# Mutations in a nanobody modelled against Cofilin-1-B

Target, Cofilin-1-B: MASGVMVSDDVVKVFNDMKVRHQLSPEEAKKRKKAVIFCLSDDKKTIILEPGKEILQGDVGCNVEDPYKTFVKMLPRNDCRYALYDALYETKETKKEDLVFVFWAPEEASLKSKMIYASSKDAIRKRFTGIKHEWQTNTYDDINDPCNLADKLGGNTVVSLEGKSLRS

Starting nanobody, numbered sequentially along the chain: QLQLVESGGGLVQAGGSLRLSCTASGRFDAMGWFRQGPGKEREFVALIFDYEGRTYYADSVKGRFTISRDNAKNTLYLQMNSLKSEDTAVYYCAATDRVGTGLRSYDYWGKGTRVTVSS

Co-folded model of the target and the binder:
Amino acid sequence: MASGVMVSDDVVKVFNDMKVRHQLSPEEAKKRKKAVIFCLSDDKKTIILEPGKEILQGDVGCNVEDPYKTFVKMLPRNDCRYALYDALYETKETKKEDLVFVFWAPEEASLKSKMIYASSKDAIRKRFTGIKHEWQTNTYDDINDPCNLADKLGGNTVVSLEGKSLRS
Amino acid sequence: QLQLVESGGGLVQAGGSLRLSCTASGRFDAMGWFRQGPGKEREFVALIFDYEGRTYYADSVKGRFTISRDNAKNTLYLQMNSLKSEDTAVYYCAATDRVGTGLRSYDYWGKGTRVTVSS
């Protein structure tokens, strides 16, 4: 059942900007987002960007050594979030880069939060036209394991995530 | 010449008010206020996005500070009420041509205006 929660146009703009891979200057490419987190506005009527909860592509390898681990640390223990994570991964044959829509619904979040976010998920997901990967996850044990993300991206064909070997 | 010039800083007693202004040389997709207190890292205070006019506030200033923009004058404001000693900082105006919520998303910075809140 839809909640009637609106999606901020800023959220949609960020998604569309994260999809663009070509015709970026080196400076623009560094400012493209690697990860971003979304939350409900204070009045609970709109899905918005969570202030300060972003990682830029230019941060990776500079002040962000492990972008996936850094992304997971931005997720709250006691509340739900949506997020986009731009995963860089390899198969035996090629390197790939894909957006993952994450619904973080931790077990310690309130029932009210879980209900609002669960009922609003389709509204935000519909605005992310062409997204290929969706992942609902409920525990840090699940989301902390990069093999679980790799399984969503391509299963056992994925040999590395963010430049780090899996299943060595 | 993309420049941001802050004004309105000063000395004020706790509980008082100040209004900061930032005059911009052009329009940006997002503008905001950041601050750096003594011995601290620069932190987010308030942001406003041009796309919808949506505003964002750090938890420490919600209900006390109001960000606003006069598009005709390319001027950003920060109304600071119920000031506390913890608000003592250099306040920086910042801007970018993207939707960004973190310090590193902001390309253009003013030189800052000092706010001192005395007990």

All structures and binding changes came from a model's prediction of each variant's interface, and none was measured.

## R98→Y + G102→S

R98→Y + G102→S ranked far worse than the starting nanobody, which served as the template. Binder R98 had rested against target K31 despite their like charges, and the G102 backbone had hydrogen-bonded to target E54. The design could not be placed reliably, leaving the cause unresolved.

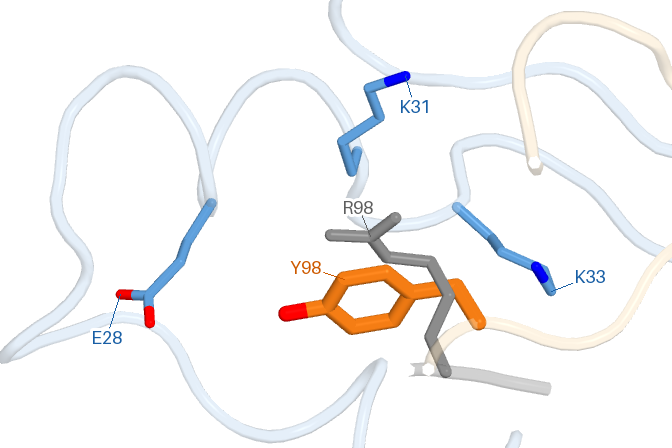
R98→Y overlaid on the template pose, with the old side chain gray, the new one orange and target E28, K31 and K33 blue. The close-ups each come from a single predicted structure, whose polar contacts are dashed; only those that persist from model to model count as bonds in the text.

## E52→H + R104→T + D107→E

Predicted affinity fell sharply with E52→H + R104→T + D107→E. Binder E52 had hydrogen-bonded to target S8 and D9, while binder R104 and D107 had formed salt bridges with target D59 and K31, respectively. No dependable pose emerged, but short, neutral threonine could not have replaced arginine's charge pairing.

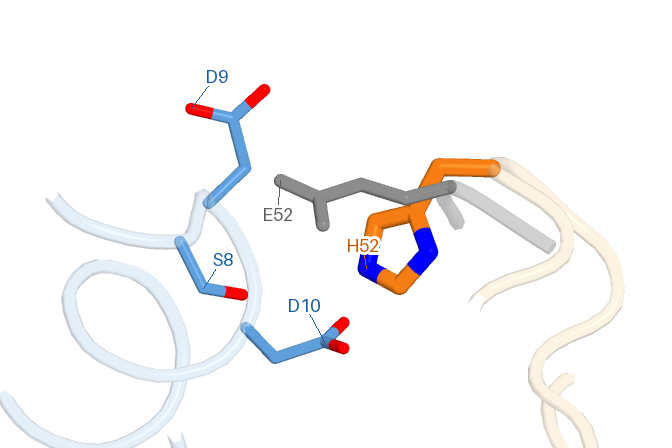
E52→H overlaid on the template pose near target S8, D9 and D10.

## R98→Y + S105→E

R98→Y + S105→E was computed to be strongly unfavorable. Binder S105 had hydrogen-bonded to target E54, which a glutamate might repel. The pose was uncertain, and losing arginine beside target K31 may also have mattered.

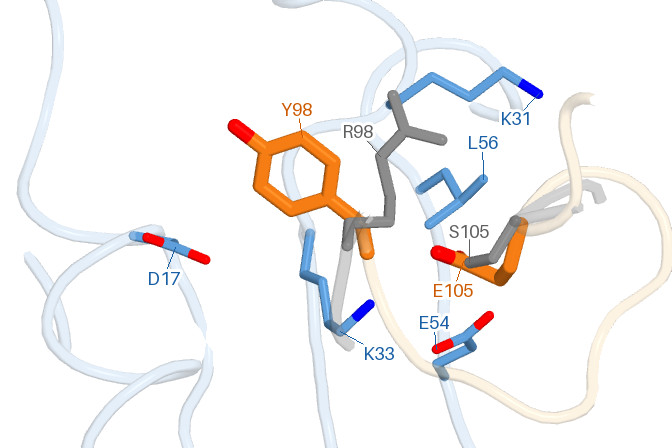
R98→Y + S105→E superposed on the template near target K31 and E54.

## Y51→L + V99→E + R104→Y

Y51→L + V99→E + R104→Y was predicted to bind much worse. Binder Y51 had lain against target D9 and K13, and binder V99 against target K13 and V14. The new contacts were undefined, but possible costs included a charge beside the target's nonpolar V14 and loss of the salt bridge to its D59.

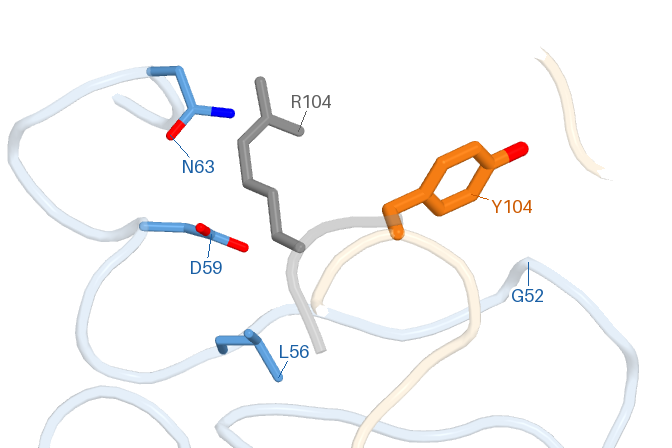
R104→Y overlaid on the template pose beside target L56, D59 and N63.

## E52→D + R54→Y + T101→A

By the score, E52→D + R54→Y + T101→A was far inferior. Binder R54 had touched target I48, and binder T101 had fitted against target L49 and P51 while hydrogen-bonding to target G52 and E54. Alanine's lack of a hydroxyl may have contributed, although no reliable pose supported this.

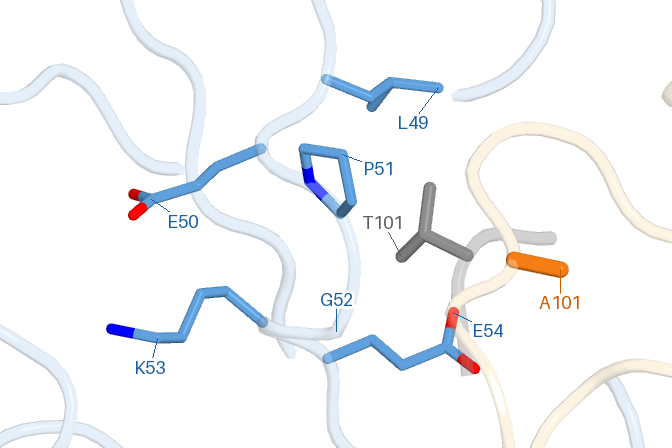
T101→A beside target L49, P51, G52 and E54.

## R54→Q + R98→F

R54→Q + R98→F ranked much worse. It removed the arginines adjoining target I48 and K31, and the nanobody's placement became uncertain. An aromatic at binder position 98 again accompanied a large loss, without being tested alone.

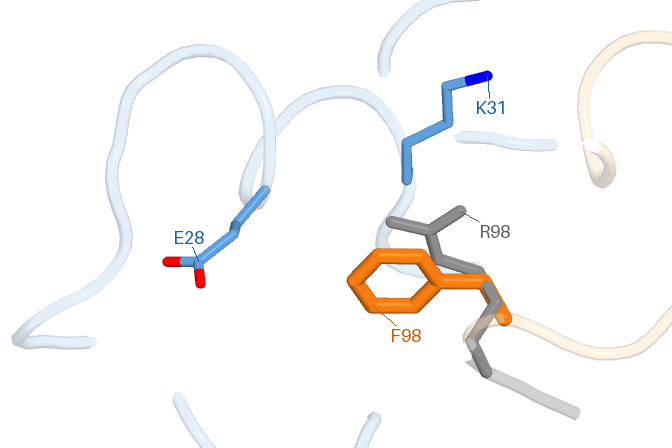
R98→F superposed on the template near target E28 and K31.

## R54→K + T101→I + Y106→D

With R54→K + T101→I + Y106→D, predicted affinity fell steeply. Isoleucine kept the branching of binder T101 but lacked its hydroxyl, and binder Y106 had made no consistent target contact. Without a trustworthy pose, lost hydrogen bonding could not be distinguished from a disturbed loop.

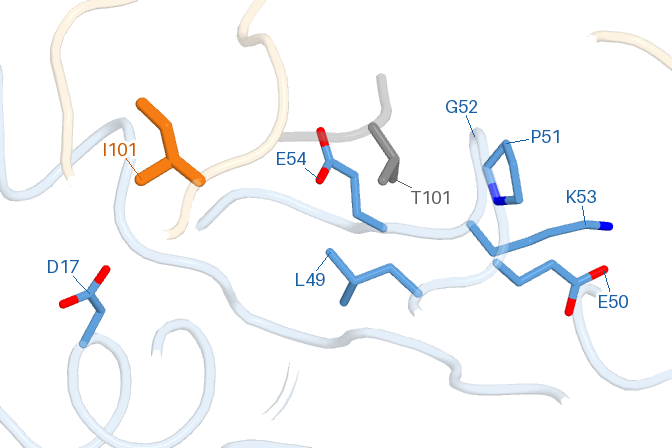
T101→I overlaid on the template pose near target L49, P51, G52 and E54.

## Y51→S + G102→S

Y51→S + G102→S was predicted to bind better and became the template. Binder S51 exchanged tyrosine's packing against target D9 and K13 for a hydrogen bond to target D10. Binder S102 kept the backbone bond to target E54 and added side-chain bonding and packing there. Small hydroxyl donors appeared to suit these carboxylates. Because G102→S was tolerated here, R98→Y became the likelier cause of the first design's loss.

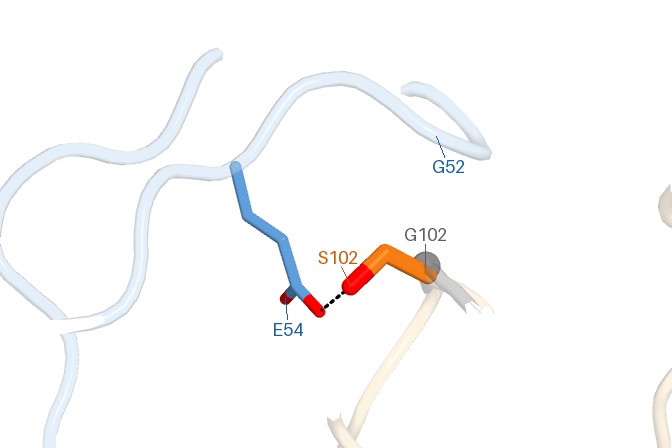
G102→S beside target G52 and E54.

## R54→I + Y56→Q

R54→I + Y56→Q ranked far worse than the new template. Binder R54 had lain along target T46 and I48, and binder Y56 had covered target I48 and P51. The smaller replacements may have covered this largely nonpolar patch poorly, though their positions were unresolved.

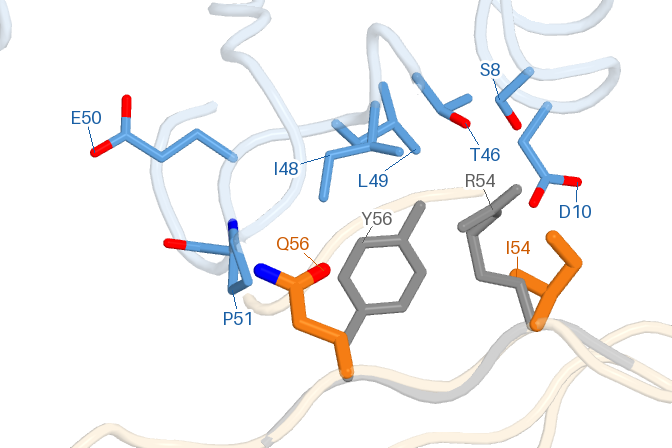
R54→I + Y56→Q superposed on the template near target T46, I48 and P51.

## T101→Y + D107→Q

T101→Y + D107→Q was computed to be unfavorable. Binder Y101 spread over target L49 through G52 and E54, hydrogen-bonding to the L49 backbone. Binder Q107 hydrogen-bonded to target E28 but gave up the salt bridge with target K31. Elsewhere, salt bridges formed to target K13 and D17, while binder F44, E52 and Y56 lost packing. The bulky ring may have shifted the interface at a cost the new contacts did not repay.

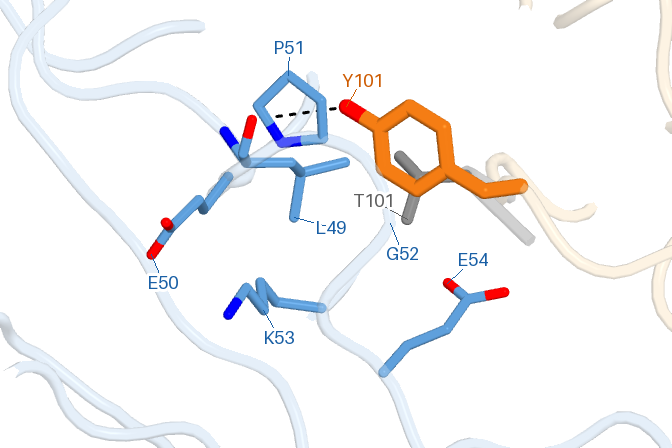
T101→Y beside target residues L49 through E54.

## D29→S + F49→T + G100→S

Predicted affinity rose greatly with D29→S + F49→T + G100→S, and this design became the template. Binder F49 had rested on target D10 and L49, whereas threonine touched and hydrogen-bonded to that aspartate. Binder S100 gained a hydrogen bond to target E54, and binder S29 only grazed target K13.

Binder Y56 also gained a bond to target D10, as did the binder's D97 backbone to target K13. Binder S51 lost its bond to target D10, and binder F44 and V99 lost some packing. Better hydrogen bonding around the target's carboxylates plausibly explained the gain, but no mutation was isolated.

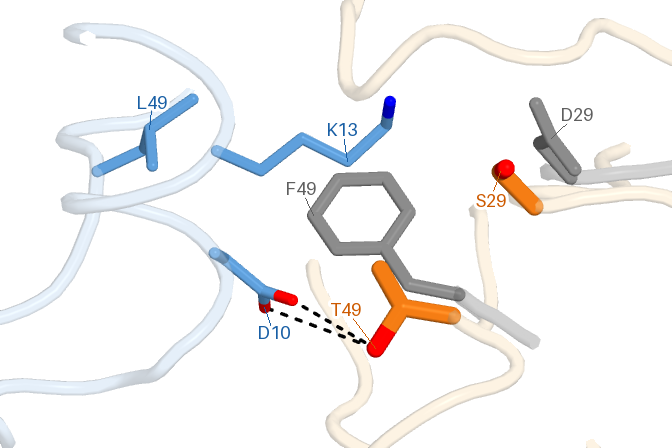
F49→T + D29→S with target D10, K13 and L49.

## R54→F + V99→Y + R104→M

R54→F + V99→Y + R104→M was far inferior by the score. Binder F54 and M104 preserved the arginines' packing, but methionine lost the salt bridge to target D59 and the hydrogen bond to target G58. Binder Y99 left target D10 and K13 for P51, and binder T49 also lost hold of target D10. Packing apparently could not make up for the missing polar contacts.

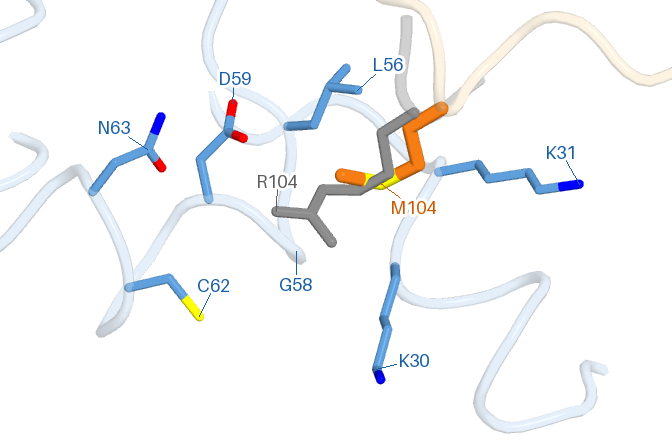
R104→M among target K30, L56, G58 and D59.

## S51→N + Y56→K + S100→M

S51→N + Y56→K + S100→M was predicted to bind far worse. Binder S51 had made little contact, but the hydroxyls of binder Y56 and S100 had bonded to target D10 and E54, respectively. Their removal was a plausible cause, although the design had no reliable pose.

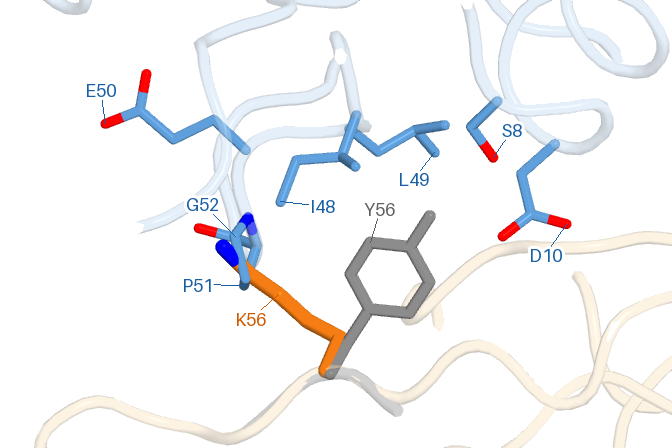
Y56→K overlaid on the template pose near target D10, I48, L49 and P51.

## E52→K + T101→Y + R104→L

Predicted affinity fell heavily for E52→K + T101→Y + R104→L. Lysine might have seemed a better neighbor for target D9 and D10, but it could not accept hydrogen bonds as binder E52 could from target S8 and the D9 backbone. Leucine also removed the charge facing target D59. An uncertain pose left both explanations tentative.

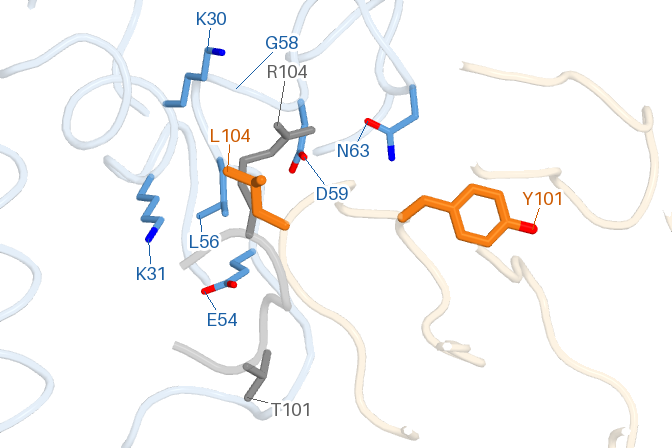
R104→L + T101→Y with target K30, E54, L56 and D59.

## Y56→A + D97→P + R98→W

Y56→A + D97→P + R98→W was computed to be highly unfavorable. Alanine removed the ring covering target I48, L49 and P51, and tryptophan could not retain binder R98's salt bridge with target E28. Proline may have distorted the backbone that bonded to target K13, but no dependable structure showed this.

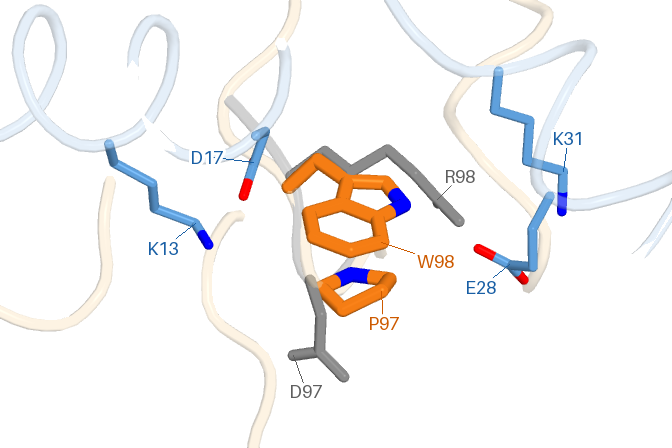
R98→W + D97→P superposed on the template near target K13, E28 and K31.

## R54→K + R104→K

R54→K + R104→K ranked far worse despite conserving charge. Binder R104 had lain along target K30, L56 and G58 while bonding to the G58 backbone and target D59. The design's placement was unresolved, but arginine's reach and flat, hydrogen-bonding tip seemed important at one or both positions.

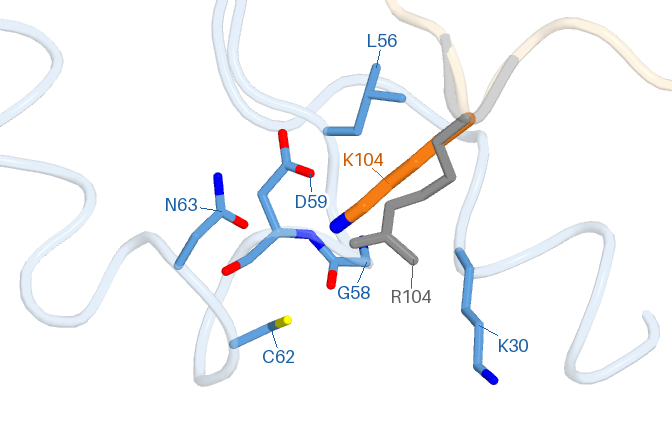
R104→K overlaid on the template pose near target K30, L56, G58 and D59.

## S29→D + Y56→M

S29→D + Y56→M was predicted to bind much worse. The restored binder D29 formed a salt bridge with target K13. Binder M56 still touched target L49 and P51 but lost target D10 and I48. Elsewhere, binder R98 paired with target D17, while binder K62 and D97 lost their bonds to target D42 and K13. The new charge pairs apparently did not offset these losses.

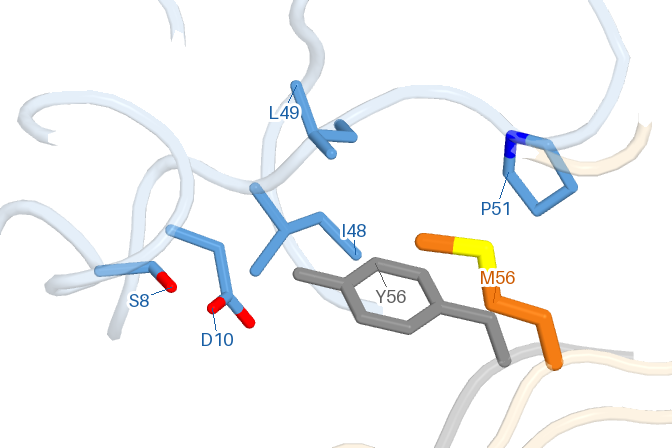
Y56→M beside target D10, I48, L49 and P51.

## D29→S + F49→T + Y51→S + G100→S + G102→S

The best design carried these five mutations and ranked far better than the starting nanobody, with a confidently predicted interface.

Final sequence: QLQLVESGGGLVQAGGSLRLSCTASGRFSAMGWFRQGPGKEREFVALITDSEGRTYYADSVKGRFTISRDNAKNTLYLQMNSLKSEDTAVYYCAATDRVSTSLRSYDYWGKGTRVTVSS

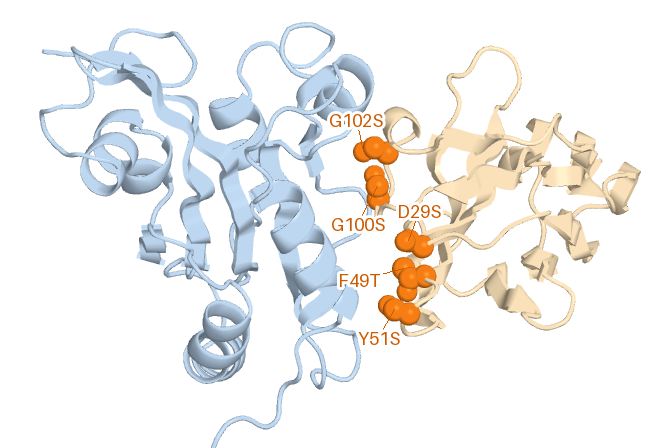
The final complex, with the target pale blue, the nanobody pale orange and the mutated side chains as orange spheres.

The predictions favored small hydroxyl side chains facing the target's carboxylates: binder T49 at target D10, and binder S100 and S102 at target E54. They also favored retaining binder Y56, whose ring covered target I48, L49 and P51 while its hydroxyl reached target D10. Compact binder V99 and T101 suited the neighboring surface, with threonine bonding to the target's G52 backbone.

Among the binder's charged residues, the preferred set was R54 along target T46 and I48, R98 paired with target E28, and R104 paired with target D59. Binder E52 bonded to target S8, binder K62 to target D42, and binder D107 to target K31.

The predictions disfavored designs with aromatics at binder position 98, bulk or charge at 99, or replacements for R54, Y56, T101 or R104, even lysine for arginine. Because mutations always came in combination, each positional preference remained an inference.